A phenylalanine sits in a surface loop of the target, with a glycine and a serine on either side and a tyrosine on the helix just beyond. This loop and the neighboring strands form the site considered here on TrmO, a tRNA (N6-threonylcarbamoyladenosine(37)-N6)-methyltransferase from Nitrososphaerota. The sequence shown may be one domain of the enzyme.

The target: MFVKIGEVIHGFSDDYVRENSGRIEGYVRVFDEYAEGLEGIEEYSHLFLLSFLDKISEDKRRILKIKPRRLLRLGYSEEQLPEVGVLSSDSPIRPNPIGLTLVKLINREKTLLHVYGLDLFNKTPIIDIKPFRETYTTSEFKVPNWVMEYDRKQNRL

The starting minibinder, 84 residues long: MEEKEYEGLIIAEEDENGDANRLLLFIDGEAKVVGPMPADNPKERARALKEAEELAEKYGEAPELKALAERLKKKDEEYQRRAQ

Predicted structure:
Amino acid sequence: MFVKIGEVIHGFSDDYVRENSGRIEGYVRVFDEYAEGLEGIEEYSHLFLLSFLDKISEDKRRILKIKPRRLLRLGYSEEQLPEVGVLSSDSPIRPNPIGLTLVKLINREKTLLHVYGLDLFNKTPIIDIKPFRETYTTSEFKVPNWVMEYDRKQNRL
Amino acid sequence: MEEKEYEGLIIAEEDENGDANRLLLFIDGEAKVVGPMPADNPKERARALKEAEELAEKYGEAPELKALAERLKKKDEEYQRRAQ
Repeated sequence: MFVKIGEVIHGFSDDYVRENSGRIEGYVRVFDEYAEGLEGIEEYSHLFLLSFLDKISEDKRRILKIKPRRLLRLGYSEEQLPEVGVLSSDSPIRPNPIGLTLVKLINREKTLLHVYGLDLFNKTPIIDIKPFRETYTTSEFKVPNWVMEYDRKQNRL
Repeated sequence: MEEKEYEGLIIAEEDENGDANRLLLFIDGEAKVVGPMPADNPKERARALKEAEELAEKYGEAPELKALAERLKKKDEEYQRRAQ
């Protein structure tokens, strides 16, 4: 269904990535057969990475509701965790485990994109890259309180 | 007939001080990485050092891997001294 066009390369352990999510500096390697698709990419400061989260087992892809366990770090108890639909969350547990990551493009060396802001494990498959554009921004938006509390606690790009 | 082969260095990344931070290498047609050496995470540095030493032992015909392992070891020791 999807073609793997590249992979994440940074050398950090999975535990380090979990602890430093969104703050990882590393590379996206685009395979040579897709290198012509990178023409013009250096004119953008920021890119969306679309990844396939290949460690999600098939049985977990059938789960449609989850409790966001990352809230435990904010002092929530197990009983306080809201149950939400997976499509209303950024959980990797979903029917198509596609990750969406915003990164800053630091520079390019041939087919290597040096980036900052990775939240992906080393060697994670990349299936697409799309440039960030102003059309993706809005000054007016609403999120659930649990999302707002989590995002305020975390540093983001 | 196919053997594991050290094919070469892709990138030697340096930190702000010009010291080695990461190497990207081709081994058996795959990109592998050795490093990085974060100052604030001795467990992560120990893991990176172990991998560097294992690769240097396995691919002994590649002297740059041995040199790298030595440089990373010294860098880890320096970070340990700074943390005391």

All structures and outcomes here are computed, and none has been confirmed by experiment. Each candidate makes one or more swaps in the binder and is compared with the baseline, the best design up to that point.

What does p.Glu13Trp do on the binder's second strand? The calculation has no clear preference. Tryptophan, like glutamate, lies against target Tyr27 and hydrogen bonds to it, and it removes a negative charge near target Glu25. Binder Arg22, however, loses its hydrogen bonds to the target backbone, so gains and losses may cancel. The baseline stays.

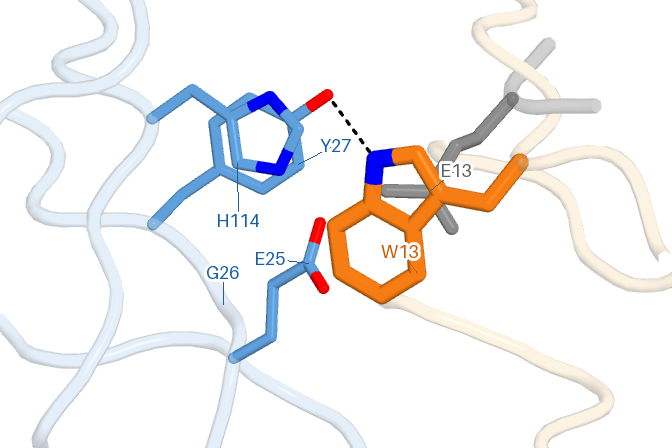
The swap p.Glu13Trp near target Glu25, Tyr27 and His114, with the old side chain gray, the new one orange and target residues blue. The close-ups each come from a single predicted structure, whose polar contacts are dashed; only those that persist from model to model count as bonds in the text.

How does p.Glu7Pro fare in a binder loop? It is favored by the calculation and becomes the baseline. Neither residue makes steady contact with the target, so the effect is probably indirect. Proline restricts the backbone and may steady the approach to the second strand, where binder Ile10 now meets target Leu112.

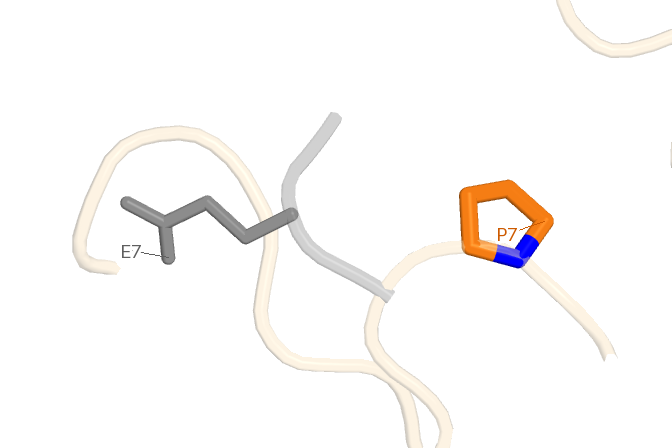
The swap p.Glu7Pro, with the old binder laid onto the new pose and no target residue close enough to draw.

What comes of p.Glu13Asp + p.Arg22Phe? The calculation strongly disfavors the pair, and the binder can no longer be placed reliably. In the baseline, binder Glu13 hydrogen bonds to target Tyr27, while Arg22, on the third strand, bonds to the backbone of target His10 and Glu25. Aspartate keeps the negative charge with less reach, and phenylalanine's ring cannot donate such bonds. Either swap could be responsible.

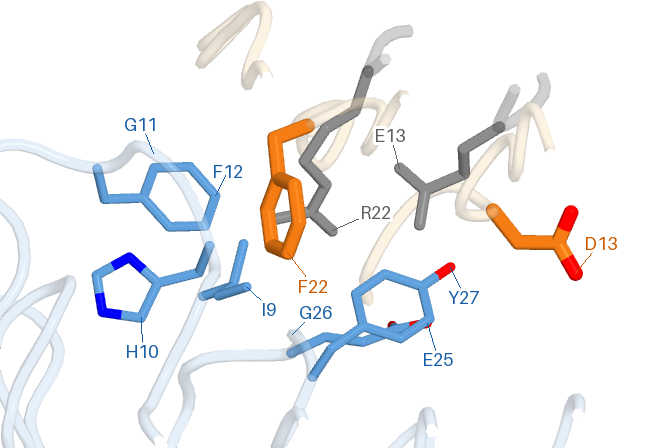
The swaps p.Glu13Asp + p.Arg22Phe near target His10, Phe12, Glu25 and Tyr27.

And p.Ile11Val + p.Arg22Lys? This candidate is heavily disfavored, with no dependable docked structure. Binder Ile11, on the second strand, rests against target Tyr27, Glu109 and Leu112, and valine offers a carbon less to fill that space. Lysine keeps arginine's charge but lacks the broad guanidinium group that bonds to the target backbone. The effects cannot be separated.

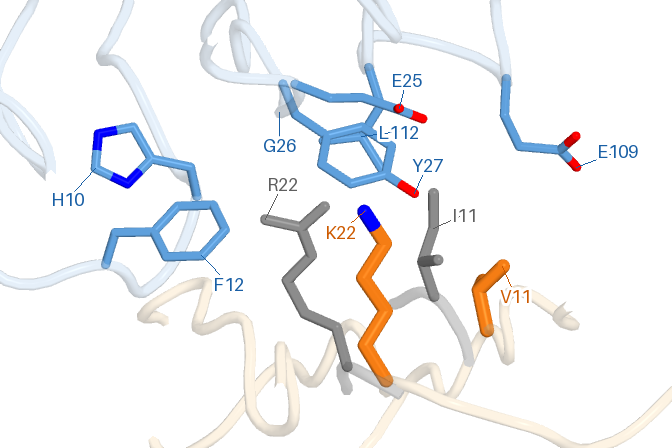
The swaps p.Ile11Val + p.Arg22Lys near target His10, Glu25, Tyr27, Glu109 and Leu112.

Where does p.Pro38Ala lead? It is strongly disfavored by the calculation, which leaves the binder's position uncertain. Pro38 sits in the loop before the binder's first helix, against target Tyr16. Proline suits an aromatic ring and also stiffens a loop, so alanine plausibly gives up both contact and shape.

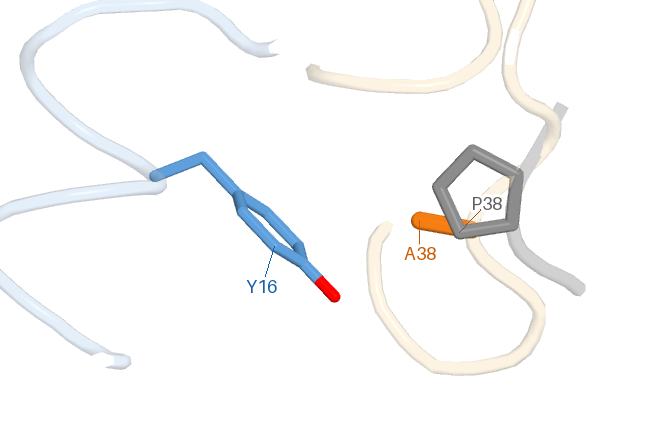
The swap p.Pro38Ala beside target Tyr16.

What happens with p.Arg22Gln + p.Phe26Met, both on the third strand? The calculation disfavors them. The binder's bonds from position 22 to the backbone of target His10 and Glu25 disappear, and glutamine only grazes target Tyr27. Methionine merely brushes target Arg29, where phenylalanine had offered a flat face. Binder Ile10 and Ile11 also leave target Leu112, so the cost may be shared.

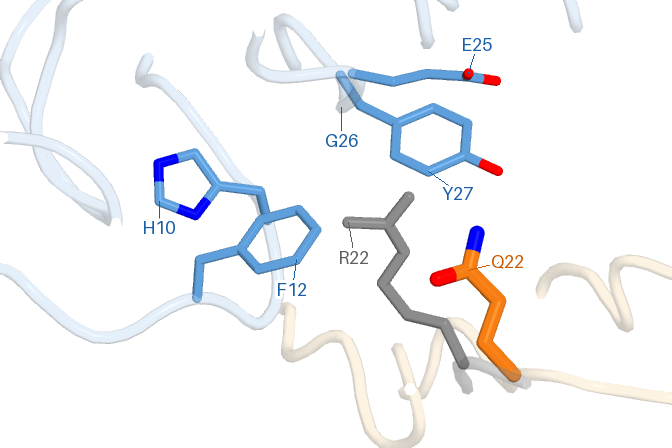
The swap p.Arg22Gln near target His10, Phe12, Glu25 and Tyr27.

How is p.Glu13Ile + p.Asn41Val received? It is disfavored by a wide margin, and no trustworthy arrangement emerges. Isoleucine cannot reproduce binder Glu13's hydrogen bond to target Tyr27. Valine puts a branched, nonpolar side chain where loop residue Asn41 lay against target Tyr16, and may suit that loop poorly. Neither swap can be singled out.

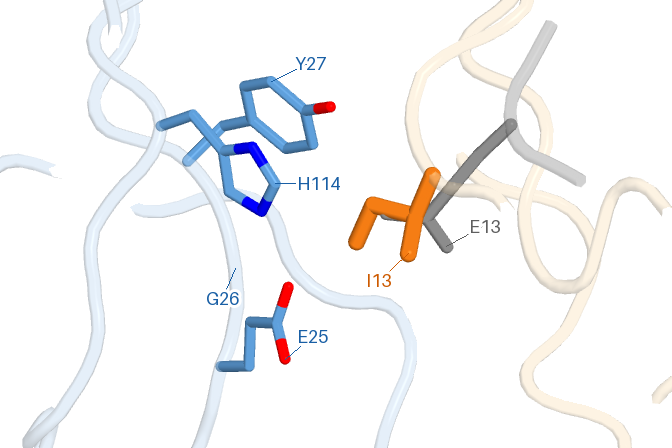
The swap p.Glu13Ile near target Glu25, Tyr27 and His114.

What about p.Glu13Ser + p.Ala31Pro? The candidate is disfavored by the calculation. Serine no longer bonds to target Tyr27 and hardly reaches target Glu25. On the binder's fourth strand, proline gains contact with target Ile9 and Arg29, but Ala31's backbone hydrogen bond to target Lys123 is gone. Proline often distorts strands, and the new contacts apparently do not repay the losses, which include binder Ile11's contact with target Tyr27 and Leu112.

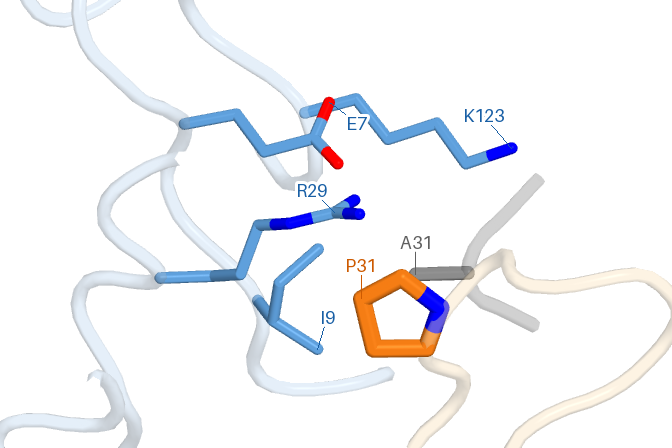
The swap p.Ala31Pro near target Ile9, Arg29 and Lys123.

What do p.Pro36Asn + p.Asn41Ser do in the loop before the first helix? The calculation favors them, and both join the baseline. Pro36 simply lay against target Gly11 and Phe12, whereas asparagine stays against Phe12 and hydrogen bonds to the backbone of His10 and Gly11. Serine keeps the contact with target Tyr16. Elsewhere, binder Glu30 forms a salt bridge with target Lys123, and binder Arg22 loses its bond to His10. Asparagine's new bonds are an appealing explanation, though neither swap is tested alone.

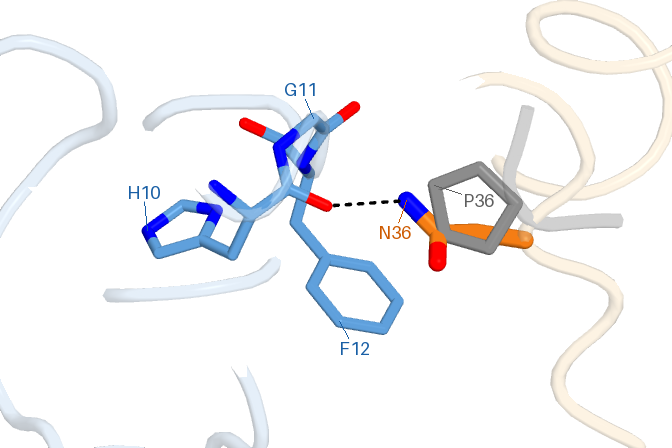
The swap p.Pro36Asn beside target His10, Gly11 and Phe12.

How does the third strand respond to p.Leu24Asn? This swap is disfavored. Binder Leu24 spans target Tyr27 and Leu112, while asparagine reaches only the tyrosine, and binder Ile11 trades Tyr27 for Leu112. A polar amide is probably a poorer match than leucine for this hydrophobic patch.

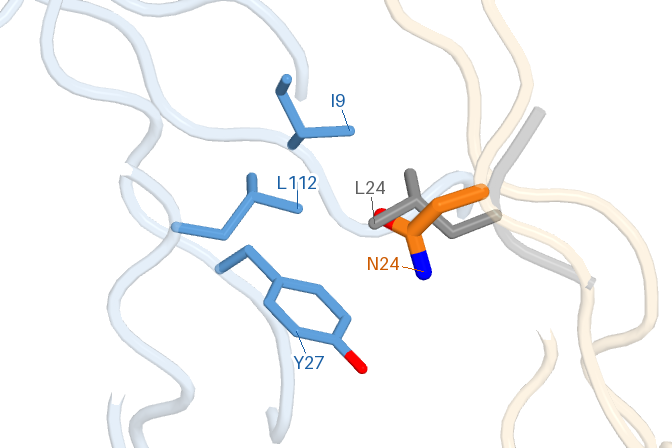
The swap p.Leu24Asn near target Ile9, Tyr27 and Leu112.

What follows from p.Ser41Asp + p.Glu44Asp? The calculation disfavors the pair sharply and cannot settle on a placement. Binder Glu44, on the first helix, lies along target Phe12, Ser13 and Tyr16, hydrogen bonding to both the backbone and side chain of Ser13. Aspartate may be too short for that, although the added charge at position 41, beside Tyr16, could also matter.

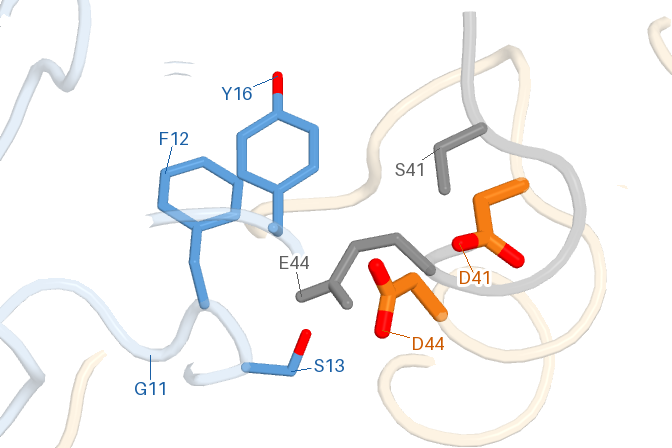
The swaps p.Ser41Asp + p.Glu44Asp near target Gly11, Phe12, Ser13 and Tyr16.

What does p.Glu44Gln do alone? It is strongly disfavored, leaving the docking in doubt. Glutamine has glutamate's length but replaces a charged oxygen with a hydrogen bond donor. This suggests that the backbone NH and hydroxyl of target Ser13 are best met by a carboxylate, which can accept from both.

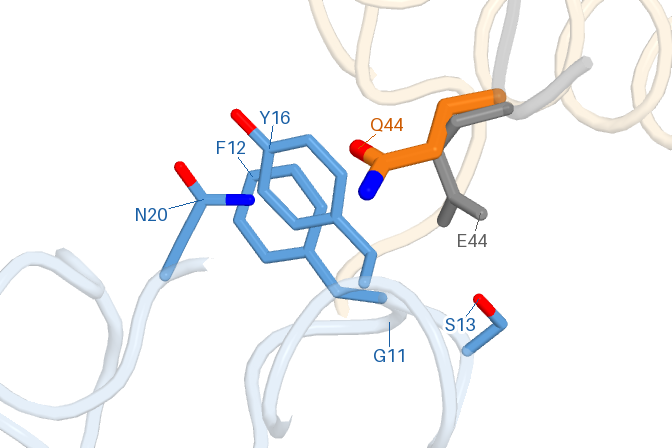
The swap p.Glu44Gln, laid onto the earlier design's pose, near target Phe12, Ser13, Tyr16 and Asn20.

How does p.Arg47Asn fare, a turn further along the helix? The calculation heavily disfavors it and finds no convincing complex. Binder Arg47 lies against target Ser13 and hydrogen bonds to the backbone of target Gly11. Asparagine can donate a hydrogen bond too, but probably cannot reach that far.

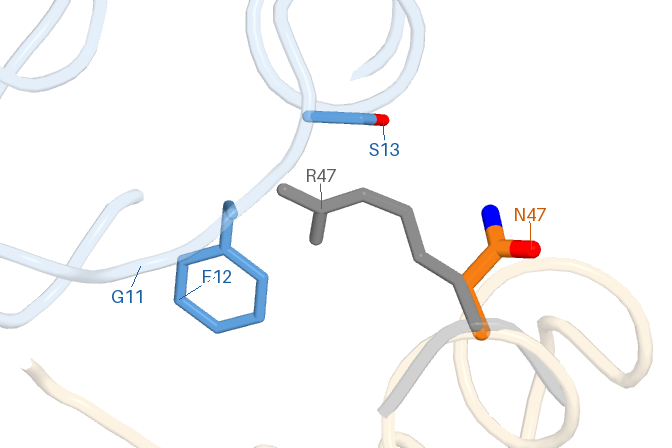
The swap p.Arg47Asn, laid onto the earlier design's pose, near target Gly11, Phe12 and Ser13.

What is the effect of p.Ile11Trp? It is disfavored by the calculation. Binder Ile11 touches target Tyr27 and Glu109, but tryptophan keeps only Tyr27, and binder Glu13 loses its hydrogen bond to that tyrosine. The bulky ring may displace its neighbor, at a cost that a new salt bridge from binder Arg22 to target Glu25 does not cover.

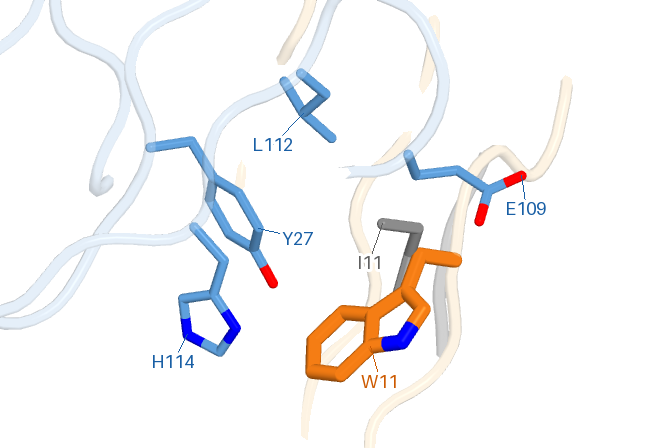
The swap p.Ile11Trp near target Tyr27, Glu109, Leu112 and His114.

And p.Glu44Leu? The swap is disfavored by a large margin, with no reliable binding mode predicted. Leucine might suit the rings of target Phe12 and Tyr16, but its side chain cannot hydrogen bond to target Ser13. Together with the glutamine and aspartate results, this points to a need for both charge and reach.

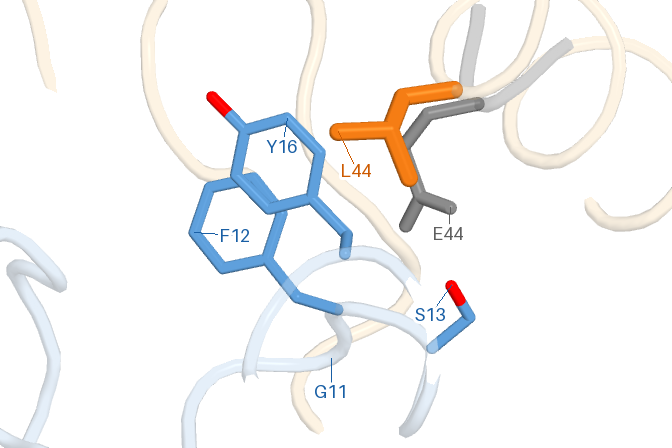
The swap p.Glu44Leu, laid onto the earlier design's pose, near target Phe12, Ser13 and Tyr16.

Where do p.Glu13Gly + p.Asn36Tyr leave the design? The calculation strongly disfavors them, and the binder's placement becomes uncertain. Glycine removes the side chain that meets target Tyr27 and may loosen the strand. Tyrosine puts a large ring where a compact amide bonded to the backbone of target His10 and Gly11. Either could account for the result.

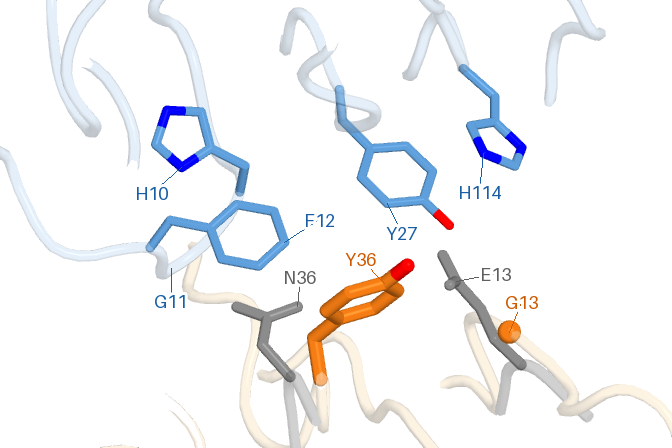
The swaps p.Glu13Gly + p.Asn36Tyr near target His10, Gly11, Phe12 and Tyr27.

What does p.Arg22Tyr bring? It is heavily disfavored, and no credible docking is found. In this baseline, binder Arg22 only skims target Phe12 and Glu25, so its contacts do not explain so large an effect. Its positive charge near Glu25, or a role in the binder's own fold, may matter.

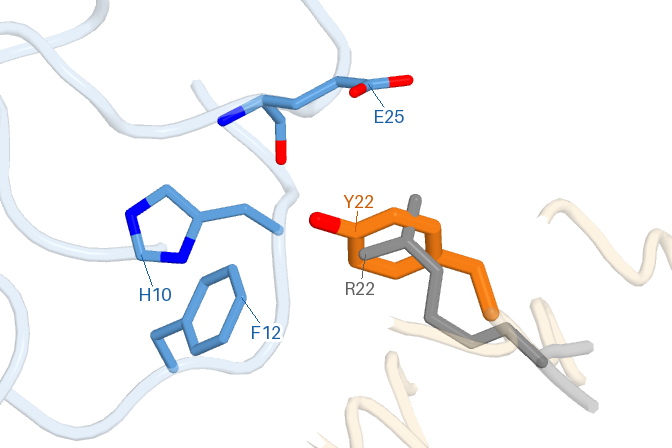
The swap p.Arg22Tyr, laid onto the earlier design's pose, near target His10, Phe12 and Glu25.

How does p.Glu13Arg + p.Asn21Val turn out? The pair is favored by the calculation and becomes the baseline. Binder position 13 gives up target Tyr27 for a salt bridge with target Glu109, a sensible match to this acidic edge of the site. Loop position 21 has no steady target contact before or after. Binder Asp40 gains a hydrogen bond to target Tyr16, while binder Ile11 and Leu24 leave Tyr27. The salt bridge is a likely contributor, but valine could be helping through the fold.

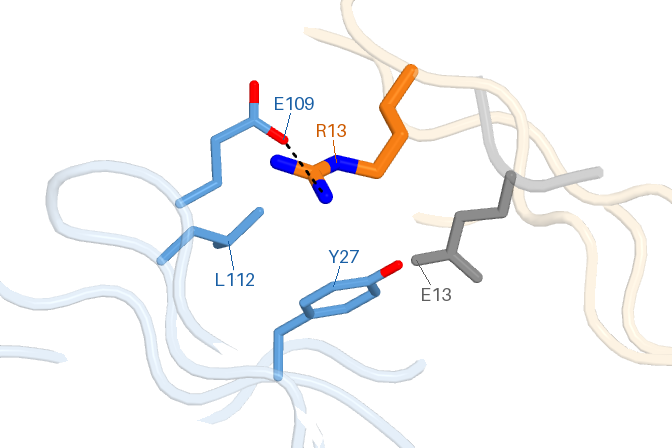
The swap p.Glu13Arg, with the old binder laid onto the new pose, near target Tyr27, Glu109 and Leu112.

That candidate is the best overall, carrying p.Glu7Pro + p.Glu13Arg + p.Asn21Val + p.Pro36Asn + p.Asn41Ser. The calculation favors it greatly over the start and predicts its interface with confidence.

The final design: MEEKEYPGLIIAREDENGDAVRLLLFIDGEAKVVGNMPADSPKERARALKEAEELAEKYGEAPELKALAERLKKKDEEYQRRAQ

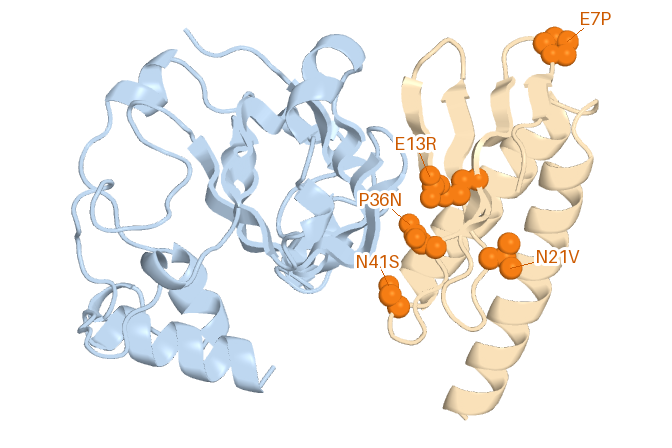
The whole final complex, with the target pale blue, the binder pale orange and side chains that differ from the start as orange spheres.

The predictions favor a binder that grips the target's stretch from His10 to Tyr16 with well-placed hydrogen bonds. The clearest preferences are glutamate at binder position 44 for target Ser13, arginine at 47 for the backbone of target Gly11, and proline at 38 against the rings of target Phe12 and Tyr16. Asparagine at 36 adds backbone bonds and serine at 41 rests on Tyr16, though their benefit is seen only together.

Around this core, the predictions favor complementary charges. In the final model, binder Arg13 pairs with target Glu109, Arg22 with target Glu25, Glu30 with target Lys123, and Lys43 with target Asp15. Every candidate that replaces Arg22 is disfavored, while the support for Arg13 is shared with Val21. Away from the interface, proline is favored at binder position 7.

Medium-sized aliphatic side chains are preferred at binder positions 11 and 24, facing target Tyr27 and Leu112, although those contacts fade in the final model. The calculations argue against a bulky ring at 11 or 22, a polar amide at 24, alanine at 38, and any loss of charge or reach at 44 and 47.